The target is adenine phosphoribosyltransferase from Streptomyces galbus.

Target sequence: MTELANIPELLASRIRDVADYPEPGVMFKDITPLLADPVAFTALTDTLAAGRRRHPRTKVVGLEARGFILGAPVAVRAGLGFIPVRKAGKLPGATLSQAYDLEYGSAEIEVHAEDLAAGDRVLIVDDVLATGGTAEAAIQLIRRAGAEVCGLAVLMELGFLGGRARLEPILDGAPLEALLQV

Starting minibinder sequence: KQIIIIGPDPFEYKLYLFDPKNGKRGYEMGFRGPIDDPEFRKALRELVEAETDEEEEKALKKLSEIFERKR

Modelled complex:
């Protein structure tokens, strides 16, 4: 009960900021202490797994790679199946893929074609919302598979990169939850 | 200029870096490889030290190429 009132403060206290690493002028944010602390990791999992009754869920999708670490426990806590979305070429068998452009280069993600279908309502989980490009591609991929996106949940939002503004129009009312703002 | 790397990746050592030079746009790219790789660190230092848009663009292209490099 008291944990809910202080969740962002608890989580922030377990992220280790290393200034000037690996080079001067760079901030390295290390989430390992959060993952290693069972109180903090449980609090994170419970918070992300807590649903809204207006947005029921059938599956959790985690985005490679730290979304796997966060999404799998969330799926278990919520009583749902977990589906990985990862970089193209890493999944065996039949896949559905989605390409997207970056400022420098391009990327492609994929999911097993048979893992999502009409009637599925997906919570997408990742560690960071940055520019929103990967999440946008994931939303497109999930919808092309015939499923609905019912939410996006992340540990940390890098607000200055504008990902929330990019994603809100395409989420179509589905909530975008970020536990920490940077 | 703000450059943030978020790590580590317990399954695969990867870094993300963000260059928030302007508040309207930023950059997001992944890095697969050791954080102490000399080529990566040199390109990252060039990004940090860039004073013109041309210098910044060159550094970002080098970082992108390192990300796409096959071992």
């Amino acid at each position: 009960m008291t944990e809910l009132a202080n969740i962002p403060e608890l989580l922030a206290s377990r992220i280790r900021d290393v200034a000037d690493y690996p080079e001067p002028g760079v901030m390295f944010k290390d989430i390992t202490p959060l993952l290693a602390d069972p109180v903090a990791f449980t609090a994170l999992t419970d918070t992300l797994a807590a649903g809204r009754r207006r947005h029921p869920r059938t599956k959790v999708v985690g985005l490679e790679a730290r979304g796997f670490i966060l999404g799998a426990p969330v799926a278990v806590r919520a009583g749902l199946g977990f589906i990985p979305v990862r970089k193209a070429g890493k999944l065996p068998g039949a896949t559905l893929s989605q390409a997207y452009d970056l400022e420098y280069g391009s990327a492609e993600i994929e999911v097993h074609a048979e893992d999502l279908a009409a009637g599925d309502r997906v919570l997408i989980v990742d560690d960071v919302l940055a520019t929103g490009g990967t999440a946008e591609a994931a939303i497109q991929l999930i919808r092309r598979a015939g499923a609905e996106v019912c939410g996006l949940a992340v540990l940390m939002e890098l607000g200055f990169l504008g990902g929330r503004a990019r994603l809100e129009p395409i989420l179509d009312g589905a909530p975008l939850e970020a536990l920490l703002q940077v | 200029k703000q450059i943030i790397i978020i790590g580590p990746d317990p399954f695969e050592y990867k870094l993300y870096l963000f260059d928030p030079k302007n508040g309207k746009r930023g950059y997001e790219m992944g890095f697969r490889g050791p954080i102490d790789d000399p080529e990566f660190r040199k390109a990252l230092r060039e990004l940090v030290e860039a004073e013109t848009d041309e210098e910044e663009e060159k550094a970002l292209k080098k970082l992108s190429e390192i990300f796409e490099r096959k071992r």

Every structure and binding outcome here comes from computational prediction, and none has been measured in an experiment.

What does I4A+I6L+F11I+E28N do to the starting design, the first parent? Predicted affinity is lower. The parent lays Ile4 and Ile6 of its first strand against target Lys29, and its Glu28 hydrogen-bonds to target Thr131. The candidate cannot be placed on the target with confidence, so the responsible edit is unknown.

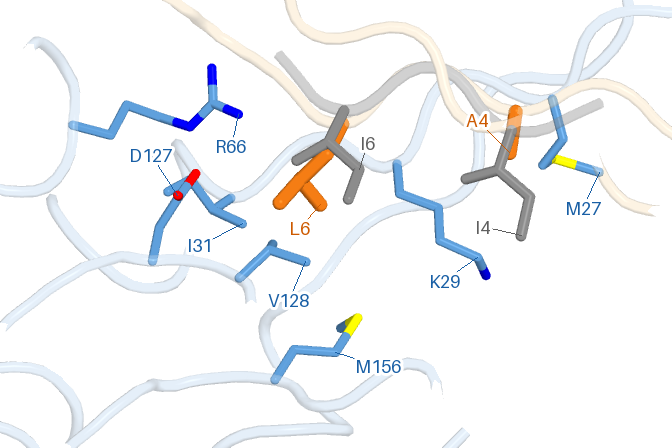
I6L and I4A near target Lys29, Arg66 and Val128, with old side chains gray, new ones orange and target residues blue. Only one of the repeated predictions is pictured each time, with dashes for its possible hydrogen bonds; only those that persist from model to model count as bonds in the text.

How does I35E, in a binder loop, fare? It is predicted to bind more weakly. Isoleucine rests against the target's Tyr21, Pro22 and Phe28, whereas glutamate loses Phe28. A charged group probably suits this cluster of rings less well than a hydrocarbon does.

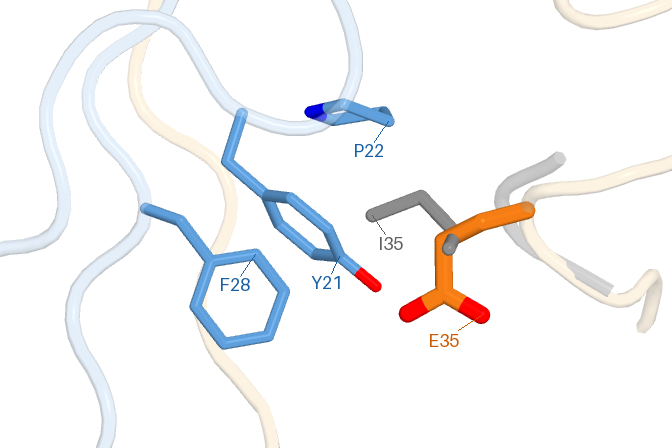
I35E beside target Tyr21, Pro22 and Phe28.

What about P8L, in the loop after the first strand? Predicted affinity is much higher, and this candidate becomes the parent. Proline touches target Asp30 and Thr32; leucine trades Asp30 for Ile31, Arg66 and Ile69. Burying its longer hydrophobic side chain there seems to outweigh the loss of binder Gly7's backbone hydrogen bonds to target Lys29 and Ile31.

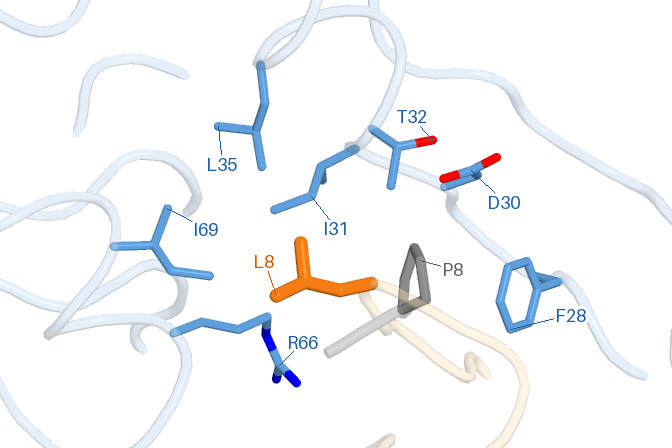
P8L among target Asp30, Ile31, Thr32, Arg66 and Ile69.

With Leu8 in place, what comes of Q2M+G26S+E28I+R41K? The candidate is predicted to bind worse. Binder Ile28 lies against target Ala130 and Thr131, but cannot make glutamate's hydrogen bonds. Binder Lys41, in the first helix, stays near target Glu23 without arginine's salt bridge. Either loss could matter, while the edits at positions 2 and 26 leave their contacts unchanged.

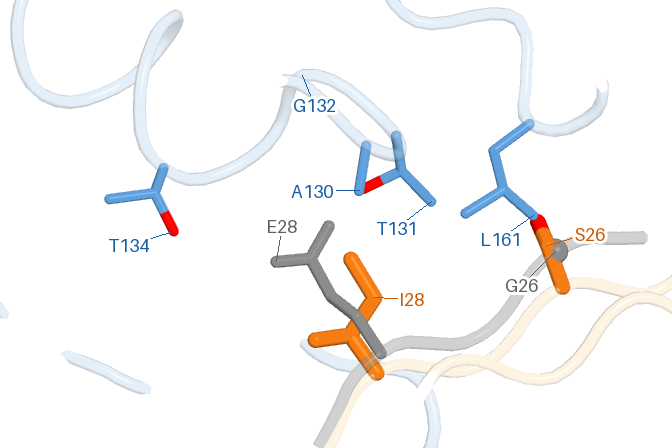
E28I and G26S near target Ala130, Thr131 and Leu161.

How does E12D+F18M+Y27F+K61L compare with the parent? It is predicted to be deleterious. Binder Met18 adds target Leu158 to its neighbors, and binder Leu61 settles against target Tyr104. However, binder Phe27, lacking tyrosine's hydroxyl, loses target Glu103, and Asp12 only grazes the target, as Glu12 does. The added hydrophobic contacts do not carry the set, and no edit can be singled out.

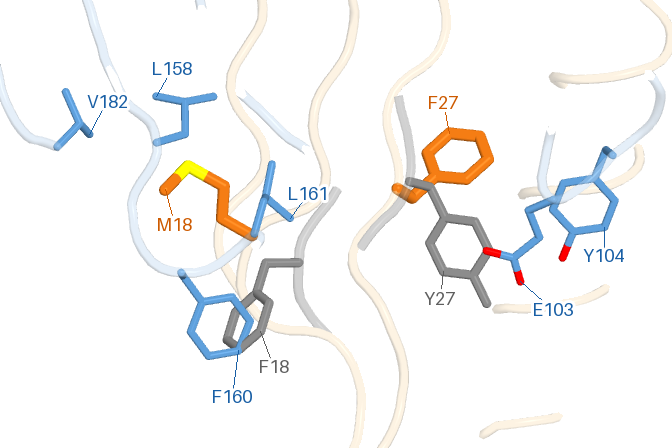
Y27F and F18M with target Glu103, Tyr104, Leu158, Phe160 and Leu161.

What happens with G26H, in the loop before the third strand? The design is predicted to bind far more weakly. Glycine only brushes target Thr131 and Leu161, while histidine presses against both, and binder Glu28 loses its close packing with Thr131. The ring may crowd this spot, or the loop may need backbone angles that glycine adopts most easily.

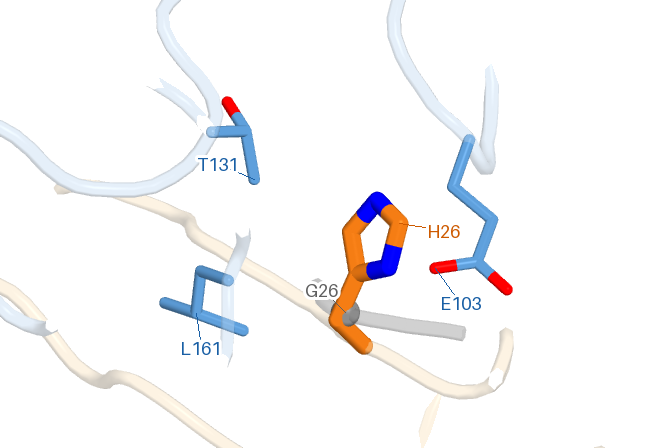
G26H near target Glu103, Thr131 and Leu161.

Where does L8Y+E12R+G26L+E28R lead? Predicted affinity is much lower. Binder Tyr8 retains most of leucine's neighbors and reaches target Leu35. Binder Arg12 loses even the faint contact with target Ala65 and Arg66, plausibly through charge repulsion, and binder Arg28 swaps hydrogen bonds with target Thr131 for bonding to Thr134. Gly26 is also replaced again, so tyrosine cannot be judged separately.

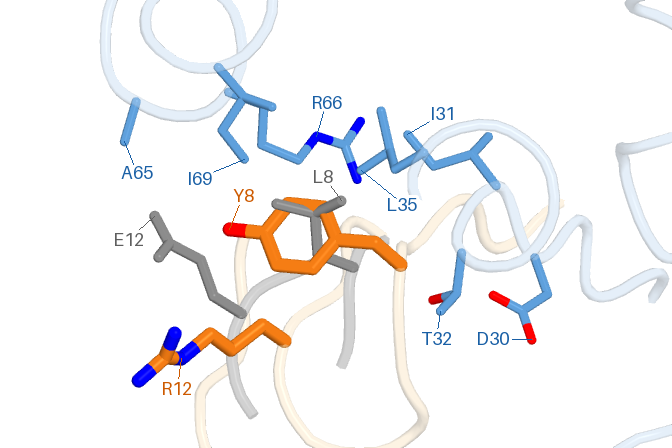
L8Y and E12R near target Ile31, Leu35, Ala65, Arg66 and Ile69.

What is the effect of D9P, next to binder Leu8? It is predicted to bind worse. Aspartate has no consistent contact with the target, whereas proline meets target Phe28 and Asp30. These contacts do not explain the result; proline may constrain the loop unfavorably.

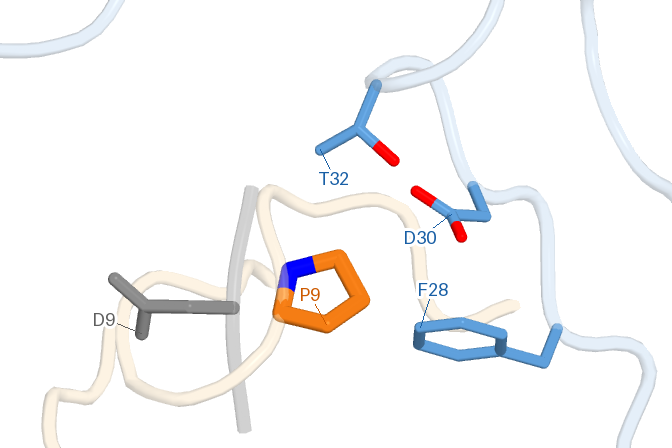
D9P beside target Phe28, Asp30 and Thr32.

How does R41Y play out in the first helix? It is predicted to be strongly deleterious. Tyrosine lies against target Pro22 and Glu23, but has no positive charge to sustain arginine's salt bridge with Glu23. That loss probably contributes, along with contacts lost elsewhere, such as that between binder Tyr16 and target Leu161.

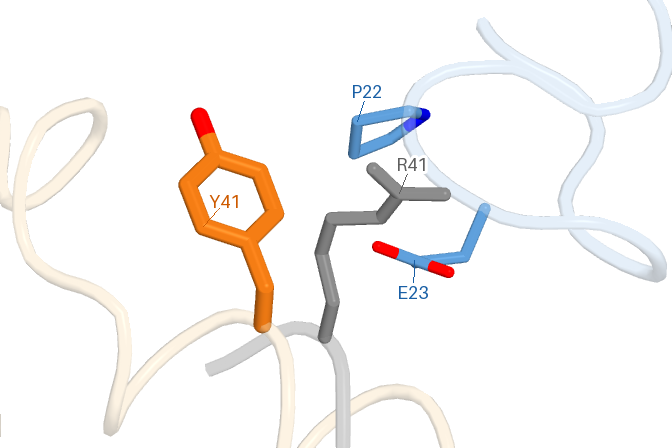
R41Y beside target Pro22 and Glu23.

What does L8I+E12D+K14Y+S64N bring? This candidate is predicted to bind more tightly and becomes the parent. Binder Ile8 keeps target Ile31, Thr32 and Arg66, though not Ile69, and binder Gly7 regains its backbone hydrogen bonds. Binder Asp12, on the second strand, now nestles against target Ala65 and Arg66, forming a salt bridge and a backbone hydrogen bond with the arginine. Binder Tyr14 and Asn64 make only glancing contact.

E12D made no such bridge in its earlier combination, so its surroundings seem to matter. Removing the positive charge of binder Lys14 near target Arg66 may help, but the credit belongs to the whole set.

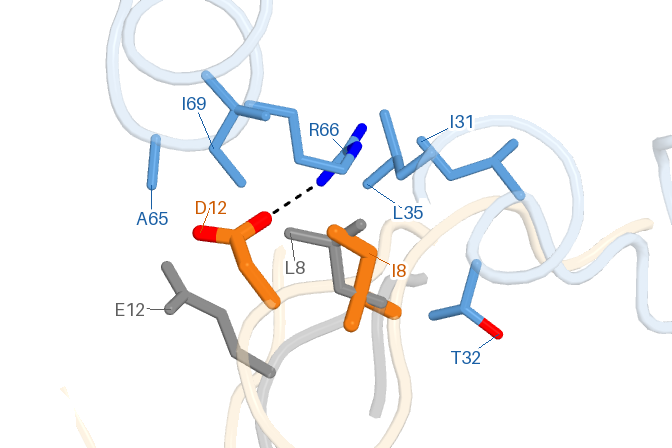
L8I and E12D with target Ile31, Thr32, Ala65 and Arg66.

Starting from this parent, how does Y13R+Y14F+E28K+L60A do? It is predicted to bind much worse. Binder Phe14 moves closer to target Arg66, and binder Ala60 still reaches target Tyr104. Binder Lys28, however, gives up the hydrogen bonds to target Thr131, and binder Arg13 brings a positive charge near target Arg66. Both are plausible causes, though neither is isolated.

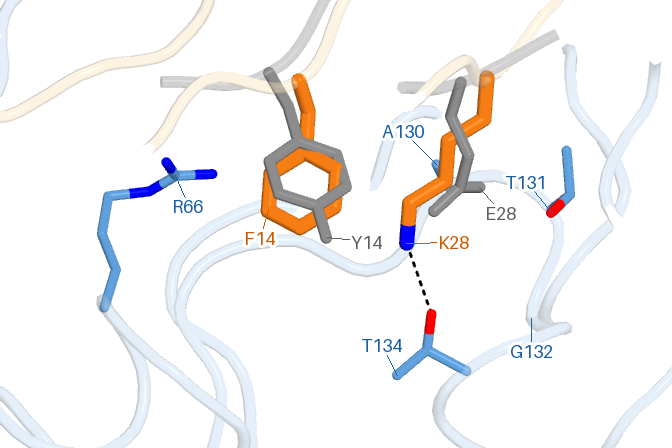
E28K and Y14F near target Arg66, Thr131 and Thr134.

What follows from Q2R+Y16W+G26A+R41K? Predicted affinity is far lower. Binder Trp16 keeps tyrosine's hydrophobic neighbors, target Val128, Ala130, Leu158 and Leu161, while position 2 stays out of contact. Binder Lys41 preserves the salt bridge to target Glu23 this time, but loses arginine's hydrogen bond to the Pro22 backbone. Given G26H, replacing binder Gly26 is also a suspect, even with a side chain as small as alanine's.

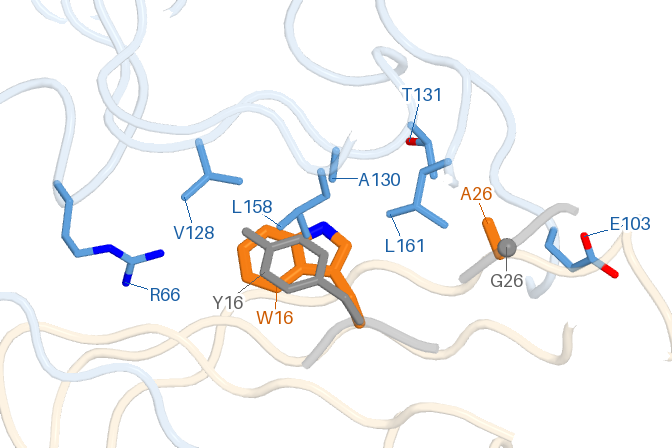
Y16W and G26A near target Val128, Ala130, Thr131, Leu158 and Leu161.

What about D19K, a charge reversal in the loop after the second strand? The candidate is predicted to bind much more weakly. Neither side chain has a steady partner on the target, so direct contacts offer no explanation. Elsewhere, binder Phe11 loses target Ala65 and Ile69, hinting at an indirect change in the binder's shape or seating.

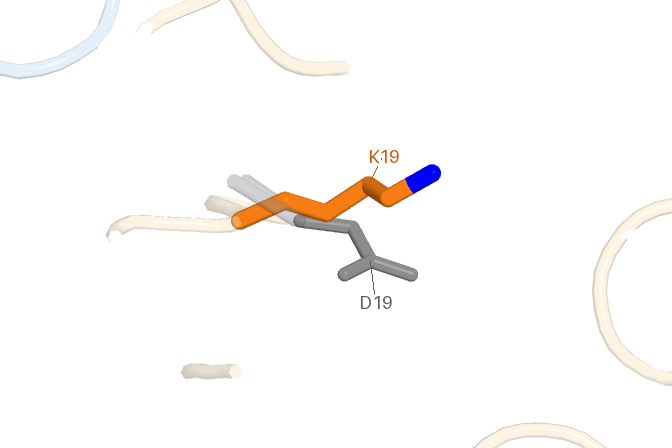
D19K, with no target residue close enough to be drawn.

How does Y13D, on the second strand, turn out? It is predicted to be strongly deleterious. Tyrosine just skims target Arg66, and aspartate makes only faint contact with target Glu64, Ala65, Arg66 and Lys87. Meanwhile, binder Asp12 loses its backbone hydrogen bond to Arg66. Since arginine here also belongs to a candidate with lower predicted affinity, the ring may help hold the strand in position.

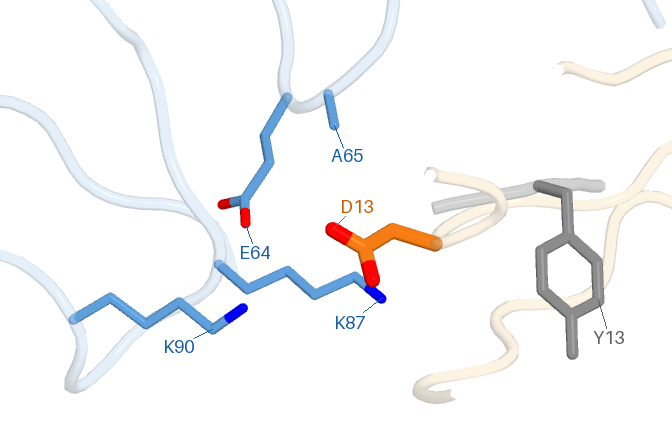
Y13D near target Glu64, Ala65, Lys87 and Lys90, with the old binder laid onto the new pose.

What does M29F do on the third strand? Predicted affinity is much lower. Methionine makes no lasting contact with the target, while phenylalanine reaches target Tyr104. At the same time, binder Ile8 loses target Thr32, and binder Phe11 loses target Ala65 and Ile69. The rigid ring may shift the binder, costing more than it gains.

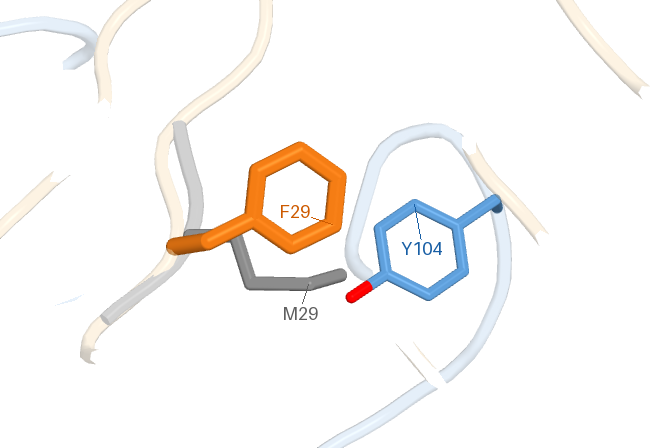
M29F beside target Tyr104.

The best design is therefore the L8I+E12D+K14Y+S64N candidate, which differs from the start by P8I+E12D+K14Y+S64N. It is predicted to bind far better than the start, with a confidently modelled interface.

Final sequence: KQIIIIGIDPFDYYLYLFDPKNGKRGYEMGFRGPIDDPEFRKALRELVEAETDEEEEKALKKLNEIFERKR

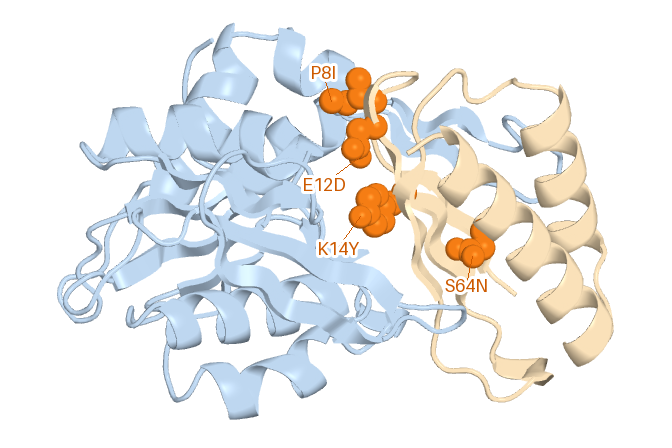
The final complex, with the target pale blue, the binder pale orange and side chains that differ from the start as orange spheres.

The predictions favor a binder whose first strand pairs with the target's backbone around Met27 to Ile31, followed by leucine or isoleucine at position 8 against target Ile31, Thr32 and Arg66, the clearest single gain. They also favor hydrophobic Ile35 against target Phe28, and Arg41 bridging to target Glu23. With support only from combined edits, they favor Asp12 facing target Arg66 and Glu28 hydrogen-bonding to target Thr131.

The modelled interface also rests on the binder's aromatic rings: Phe11 by target Ala65 and Ile69, Tyr16 and Phe18 by target Leu161, and Tyr27 by target Tyr104. The predictions argue against a side chain at binder position 26, proline at 9, lysine at 19, charge at 13 and phenylalanine at 29. An added contact is often not enough, and residues that scarcely meet the target can still matter greatly to predicted binding.